Designing a minibinder against an EAL domain-containing protein from Maridesulfovibrio sp.

Target sequence: MQVPSNFPAHCLKIDMSFIQNIEQEPNKRNLFKSIINLAHGLNMEAVAEGVETEEQLQIVIELGCDVVQGFYLGKPVVEQEAKKLMARAQNKLASK

Starting binder sequence: MSLTFRGKIDKDGDLTLYIYDDNDRLVLVVPIGKVSKLKKTPEENLKVIEEAIEEGKFVLFLNQ

Co-folded model of the target and the binder:
């Protein structure tokens, strides 16, 4: 587990290659589900890497995934956008 | 700095976003709730995060 270092140490990361085209390939769904079941059988959380679309997110949630990562949730935000987001949160906190 | 995103799905199917800086430190936690609140594109999802912040639905971690 590289990101985040604050997440549980007991996780099985499922590489993005298993997600690619999963919406079109029933065999990939079955394989992904088997990997999730393996993680759960070992008392580990399953992490889906490389989720890029709403449909992929829906599928991995349906299959029982615990943690998702990928550009669909948020691309790496450039410095200017990051400053705006952080400033917005700080201003809102100050007004509470 | 740049931000990166991970989503945790709880037992009820609710999504919480954990947002990290470029030093891999946690800076924001944003409970989204139901996945249906997310939009079609990652750019639109940034706006969803901003709306949650405006509603006070966040935890901010200040690192120096």
């Amino acid at each position: 587990m590289q990101v985040p270092s604050n997440f549980p140490a007991h996780c099985l990361k499922i590489d993005m290659s298993f997600i690619q085209n999963i919406e079109q390939e029933p065999n990939k769904r079955n394989l992904f589900k088997s990997i999730i079941n393996l993680a759960h059988g070992l008392n580990m959380e399953a992490v889906a890497e490389g989720v890029e679309t709403e449909e992929q997110l829906q599928i991995v949630i349906e299959l029982g995934c615990d943690v998702v990562q990928g550009f669909y949730l948020g691309k790496p935000v450039v410095e200017q956008e990051a400053k705006k987001l952080m400033a917005r949160a700080q201003n809102k906190l100050a007004s509470k | 700095m740049s931000l990166t995103f991970r989503g945790k799905i709880d037992k009820d199917g609710d999504l919480t976003l954990y947002i990290y800086d470029d030093n891999d430190r946690l800076v924001l936690v944003v409970p989204i709730g139901k996945v249906s609140k997310l939009k079609k594109t990652p750019e639109e999802n940034l706006k969803v995060i901003e709306e949650a912040i405006e509603e006070g639905k966040f935890v901010l971690f200040l690192n120096q």

All structures and binding outcomes described here are computer predictions, not measurements.

1. Is L60K, in the binder's fourth strand, likely to strengthen binding? Result: No, it is probably neutral. The leucine rests against M86, A89 and Q90 in a target helix. Lysine keeps that company, presumably through its long carbon stem, and also reaches target L93 and hydrogen bonds to Q90, with no predicted benefit. The starting design remains the template, the best design so far, on which each new candidate is built.

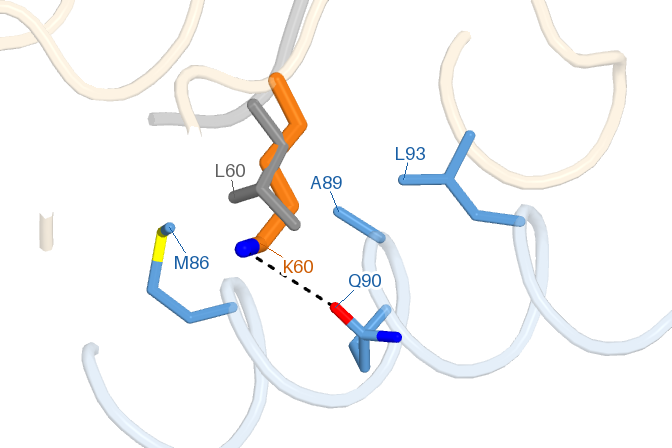
L60K beside target M86, A89, Q90 and L93, with the old side chain in gray, the new one in orange and target residues in blue. In every panel, a dashed line is a polar contact in that particular model; the discussion ignores those that don't recur across predictions.

2. Is complex formation favoured or disfavoured by I53A, in the binder's helix? Result: Disfavoured, according to the prediction. The isoleucine lies against target L85, R88 and A89. With alanine, the binder cannot be placed on the target with confidence, so its new contacts are unknown. A methyl group may be too small to cover this largely nonpolar patch. I53 stays.

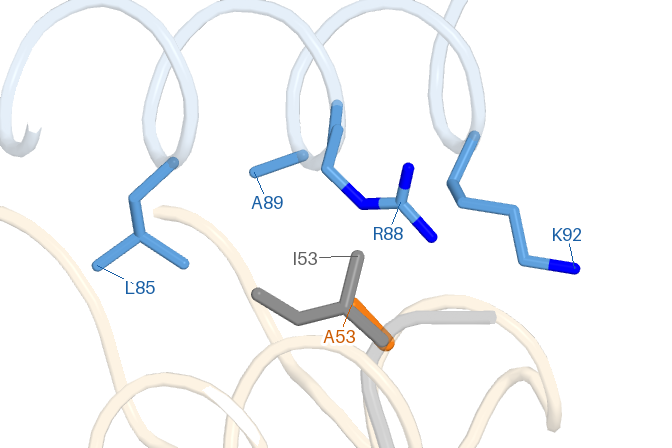
I53A with target L85, R88, A89 and K92.

3. Is L17Y, in the binder's second strand, predicted to be affinity-enhancing, affinity-reducing or neutral? Result: Affinity-enhancing. Leucine offers only nonpolar contact with L73 in a target loop. Tyrosine preserves this and adds a hydrogen bond to the L73 backbone, while binder R6 gains contact with target V67. A ring tipped with a hydroxyl seems well suited to a spot that presents both a greasy side chain and a polar backbone group. This candidate becomes the template.

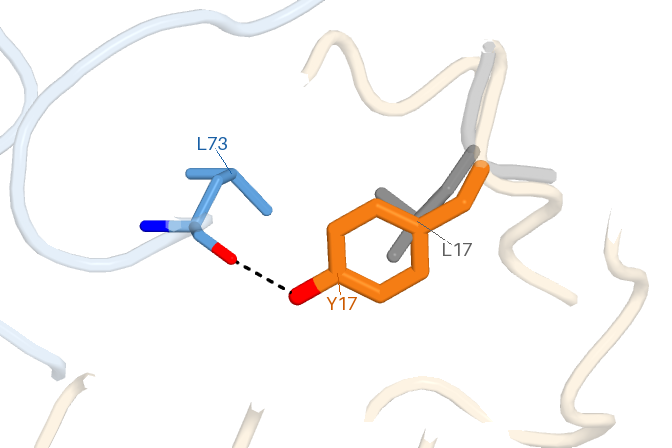
L17Y next to target L73.

4. How would K39V, in a binder loop, change the interaction with the target? Result: It is predicted to weaken it greatly. Both residues make a backbone hydrogen bond with target Y72, so the contacts do not explain the loss. One possibility is that valine, which branches close to the backbone, suits the loop's shape poorly. The template keeps K39.

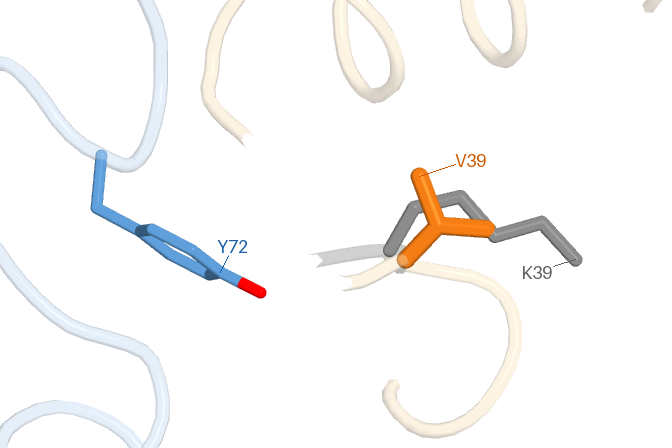
K39V next to target Y72.

5. Where does the Y20L candidate land relative to the template? Result: Above it in predicted binding. In the binder's second strand, tyrosine and leucine alike only graze target F7. Elsewhere, binder T4 meets target P76, and binder R6 trades its contact with target V67 for a hydrogen bond to the F7 backbone. Binder L60 also leaves target A89. The gain may be indirect, since little changes at position 20 itself. Y20L joins L17Y in the template.

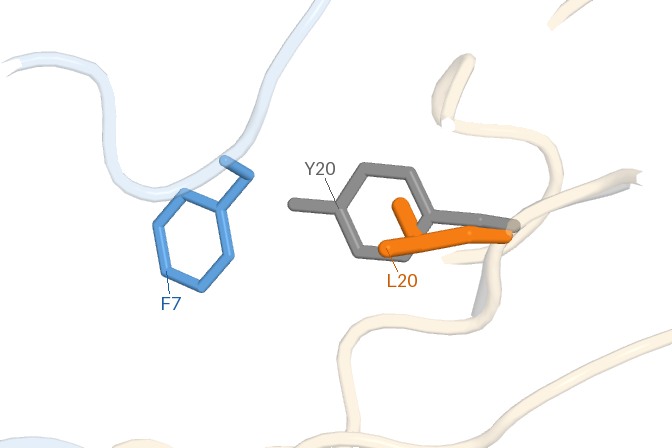
Y20L near target F7.

6. Would Y18L, in the same strand, strengthen the binder's grip? Result: No, predicted binding stays roughly where it was. Tyrosine leans on target F7, whereas leucine finds no lasting partner. Binder R6 and K8 also lose their hold on F7, while a salt bridge appears between binder K40 and target E54. Either the tyrosine contributes little or the shifts offset one another. The template is unchanged.

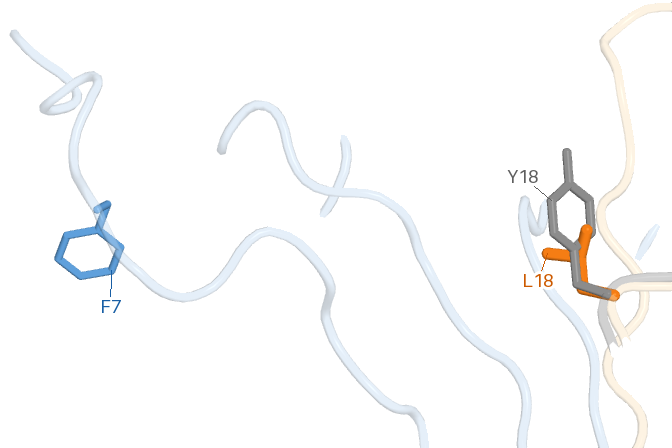
Y18L near target F7.

7. Is F58D, in a binder loop, likely to strengthen binding? Result: No, it probably weakens it. The phenylalanine ring covers A89, K92 and L93 on the target helix. Aspartate makes no stable contact, even with that lysine, and other contacts shift, with binder L28 moving from target L85 to A89. A short, charged side chain is probably a poor cover for this mostly nonpolar surface. F58 stays.

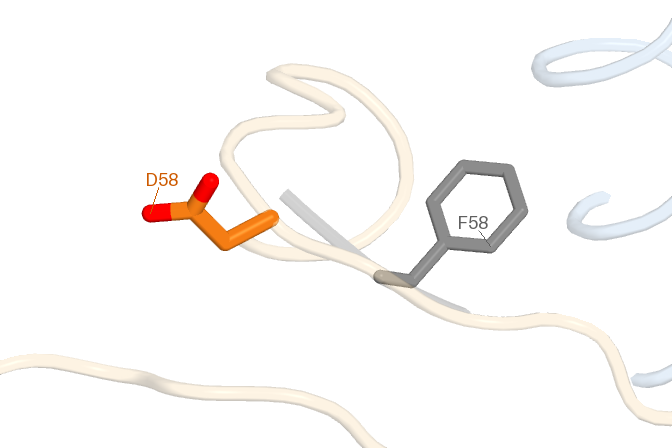
F58D with the old binder overlaid on the new pose and no target residue near enough to draw.

8. Is complex formation favoured or disfavoured by F5I, in the binder's first strand? Result: Strongly disfavoured in the prediction. Phenylalanine spans target G74, K75, V77 and L85, bridging a loop and a helix. Isoleucine reaches only G74, and binder L3 and L28 lose touch with target M86. Both side chains are hydrophobic, so the ring's reach and flat shape are probably what matter. F5 is retained.

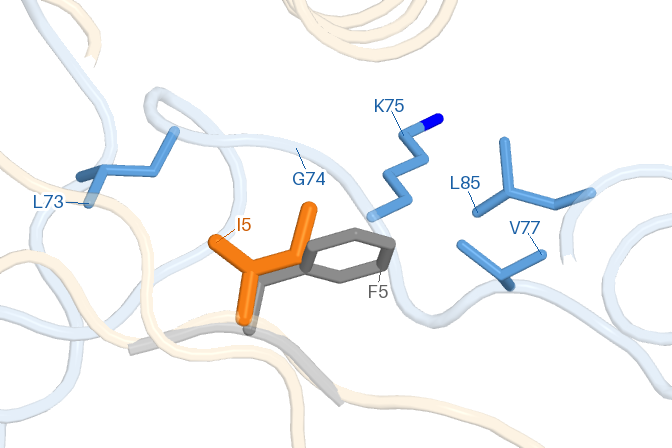
F5I among target L73, G74, K75, V77 and L85.

9. Is R6F, next along that strand, expected to enhance affinity, reduce it or be neutral? Result: Affinity-enhancing, by prediction. Arginine hydrogen bonds to target Q69 and the F7 backbone, but sits close to the like charge of target K13. Phenylalanine gives up those bonds and nestles against target F7, P8, V67 and Q69, while binder F5 gains contact with target L73. Better nonpolar packing and relief from charge repulsion could both contribute. The template now carries R6F/L17Y/Y20L.

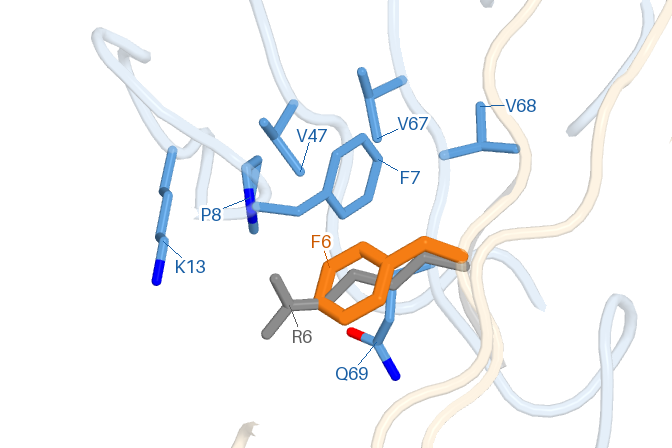
R6F surrounded by target F7, P8, K13, V47, V67, V68 and Q69.

10. How would E54Y, in the binder's helix, change the interaction? Result: It likely wouldn't change its strength. Glutamate lies against target R88 and forms a salt bridge with it. Tyrosine loses both interactions but keeps the backbone hydrogen bond with target K92. The salt bridge therefore appears dispensable, perhaps because water competes for both charges. The template keeps E54.

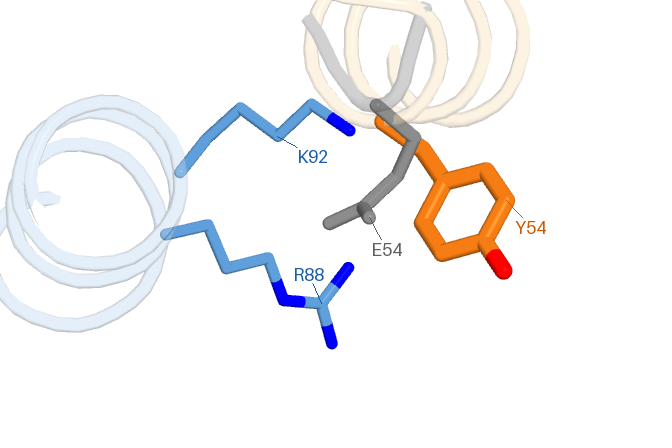
E54Y beside target R88 and K92.

11. Where does the E50K candidate land relative to the template? Result: On par in predicted binding. This glutamate in the binder's helix touches target R88. Lysine also touches it and extends to target L85, but brings a positive charge close to the arginine. The added contact may balance the repulsion, or neither may matter much. The substitution is not carried forward.

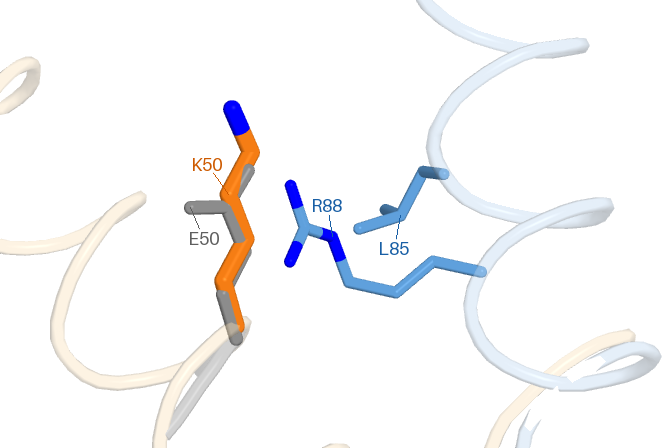
E50K beside target L85 and R88.

12. Would L26N, in a binder loop, tighten the grip on the target? Result: No, predicted binding stays about the same. Leucine touches target P4, while the smaller, polar asparagine only brushes target M86. Contacts shuffle elsewhere, with binder V27 leaving M86 and binder V35 meeting target L57. The P4 contact seems to contribute little, and the template stands.

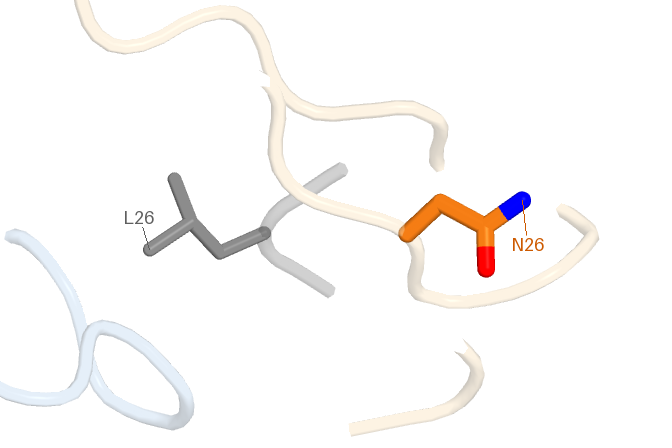
L26N with the old binder superimposed on the new pose and no target residue within drawing range.

13. Is I9Y, in the binder's first strand, likely to strengthen binding? Result: No, it probably weakens it. Isoleucine sits against target I61 and V68, and its backbone hydrogen bonds to that of target D66. Tyrosine keeps all of this and also reaches target L57, so lost contacts cannot explain the decline. Its bulk or its hydroxyl may fit this nonpolar site poorly. I9 stays.

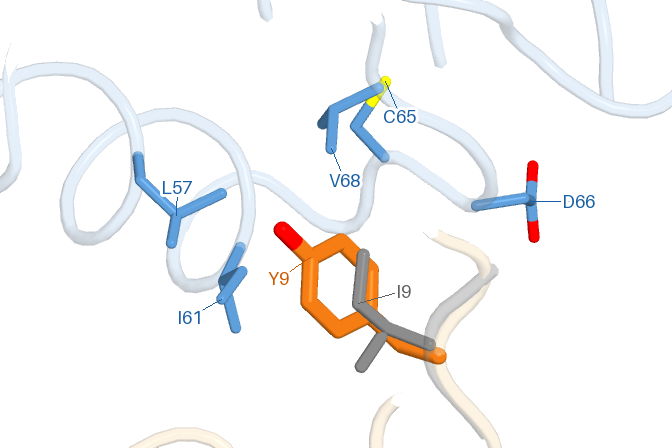
I9Y among target L57, I61, C65, D66 and V68.

14. Is complex formation favoured or disfavoured by E54I, in the binder's helix? Result: Neither; formation is predicted to be essentially unaffected. Like glutamate, isoleucine rests against target R88 and keeps the backbone hydrogen bond with target K92, but it cannot form a salt bridge. As with tyrosine, the negative charge seems unnecessary. The template is unchanged.

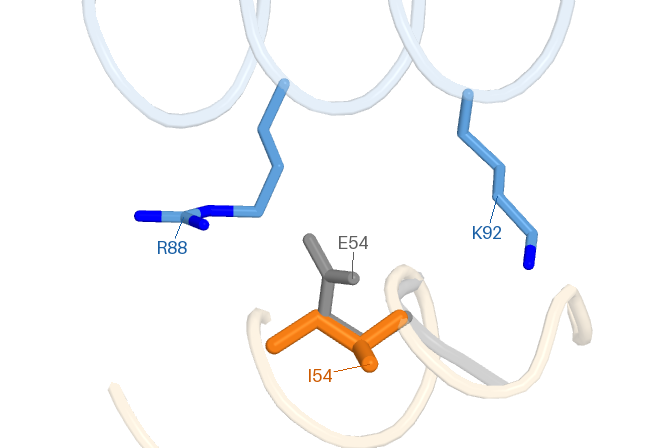
E54I beside target R88 and K92.

15. Is the binder's E54K variant affinity-enhancing, affinity-reducing or neutral? Result: Neutral in the prediction. Reversing the charge removes both the salt bridge and the side-chain contact with target R88, while the backbone hydrogen bond with target K92 persists. Aromatic, aliphatic and positive replacements all fare like glutamate, which suggests that this side chain matters little. E54 remains.

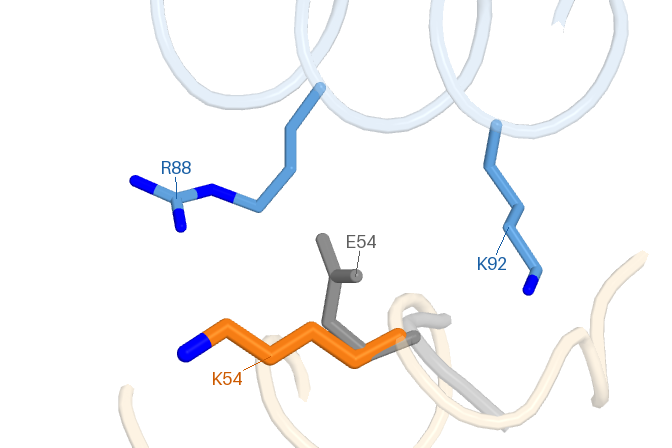
E54K beside target R88 and K92.

16. How would P42K, early in the binder's helix, change the interaction? Result: It is predicted to weaken it sharply. Proline tucks against F71, Y72 and K75 in the target loop. Lysine loses Y72, and the salt bridge between neighbouring binder E43 and target K75 disappears. The compact, rigid proline probably fits the aromatic residues and steadies the helix's start, whereas a lysine may also compete with K75 for the glutamate. P42 is kept.

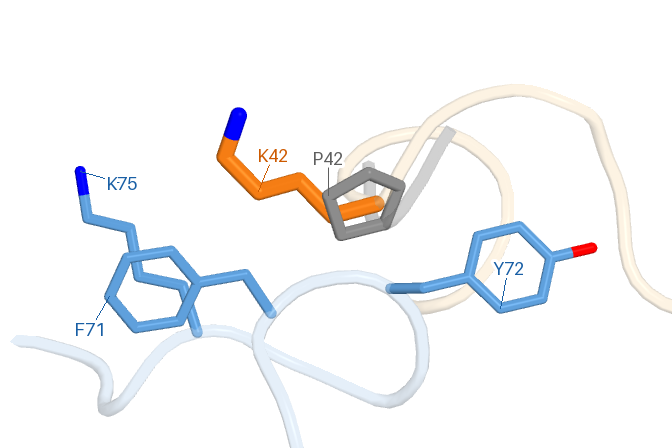
P42K against target F71, Y72 and K75.

17. Where does the I9P candidate land relative to the template? Result: On par in predicted binding. In the binder's first strand, proline still touches target I61 but loses V68. It has no amide hydrogen to donate, and the backbone bond to target D66 is gone too. The contacts do not explain why these losses cost so little. Together with I9Y, this suggests that the site accepts a small nonpolar residue more readily than a large one. The template keeps I9.

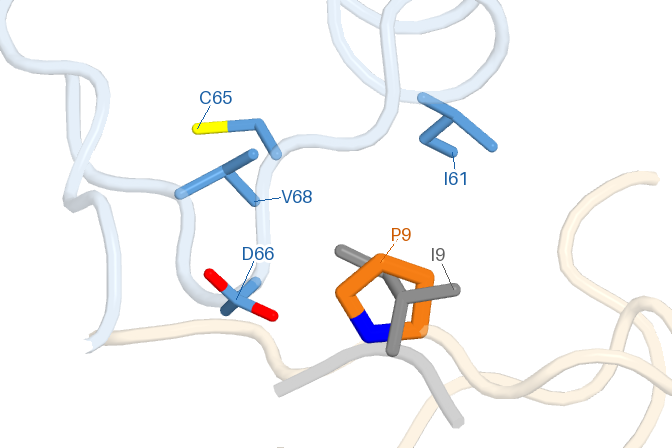
I9P among target I61, C65, D66 and V68.

18. Would E55D, in the binder's helix, strengthen its grip? Result: No, predicted binding stays roughly where it was. Glutamate and the shorter aspartate carry the same charge, and each only skims target K92, so there is probably little to gain or lose. The substitution is not adopted.

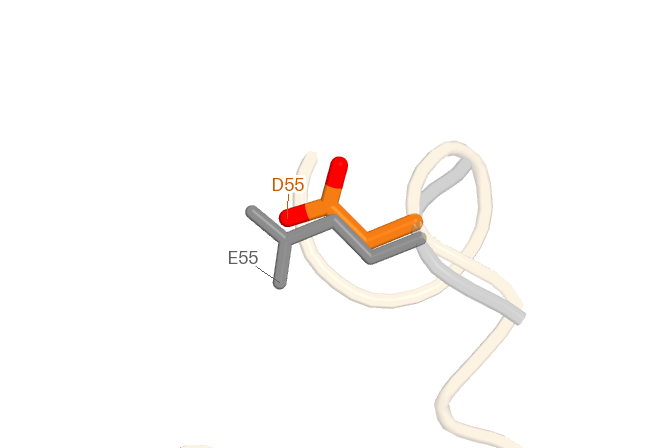
E55D, with no target residue close enough to show.

The best design overall is R6F/L17Y/Y20L. It is predicted to bind far better than the starting design, and its interface is modelled with confidence.

Final binder sequence: MSLTFFGKIDKDGDLTYYILDDNDRLVLVVPIGKVSKLKKTPEENLKVIEEAIEEGKFVLFLNQ

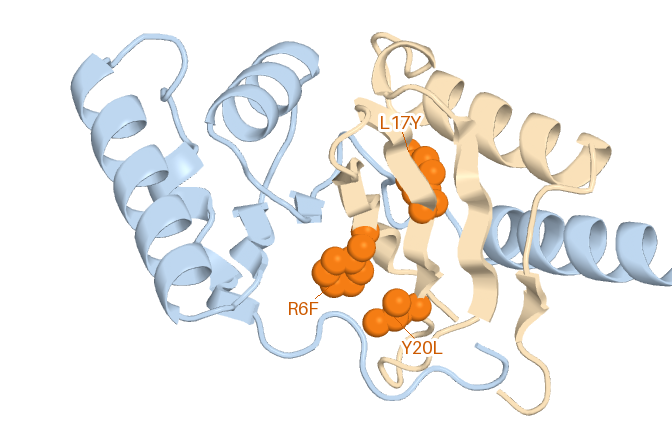
The final complex, with the target in pale blue, the binder in pale orange and the side chains that differ from the start as orange spheres.

What does this target want from a binder? The predictions favour well-fitted nonpolar side chains across its loop, strand and helix. At the target loop from F71 to K75, they favour binder F5, whose ring also reaches target L85, along with P42 and a tyrosine at 17 that can hydrogen bond to the L73 backbone. Against target F7, P8, V67 and Q69, they favour phenylalanine over arginine at binder position 6. Along the target helix from L85 to L93, they favour the hydrophobic bulk of binder I53 and F58. They also prefer leucine to tyrosine at binder position 20 and lysine to valine at 39, for reasons the contacts leave unclear.

The changes to avoid in the binder, by these predictions, are above all isoleucine at 5, valine at 39 and lysine at 42, followed by alanine at 53, aspartate at 58 and a bulky tyrosine at 9. Binder positions 18, 26, 50, 54, 55 and 60 tolerate the substitutions tried, with no predicted gain, and the salt bridge to target R88 appears optional.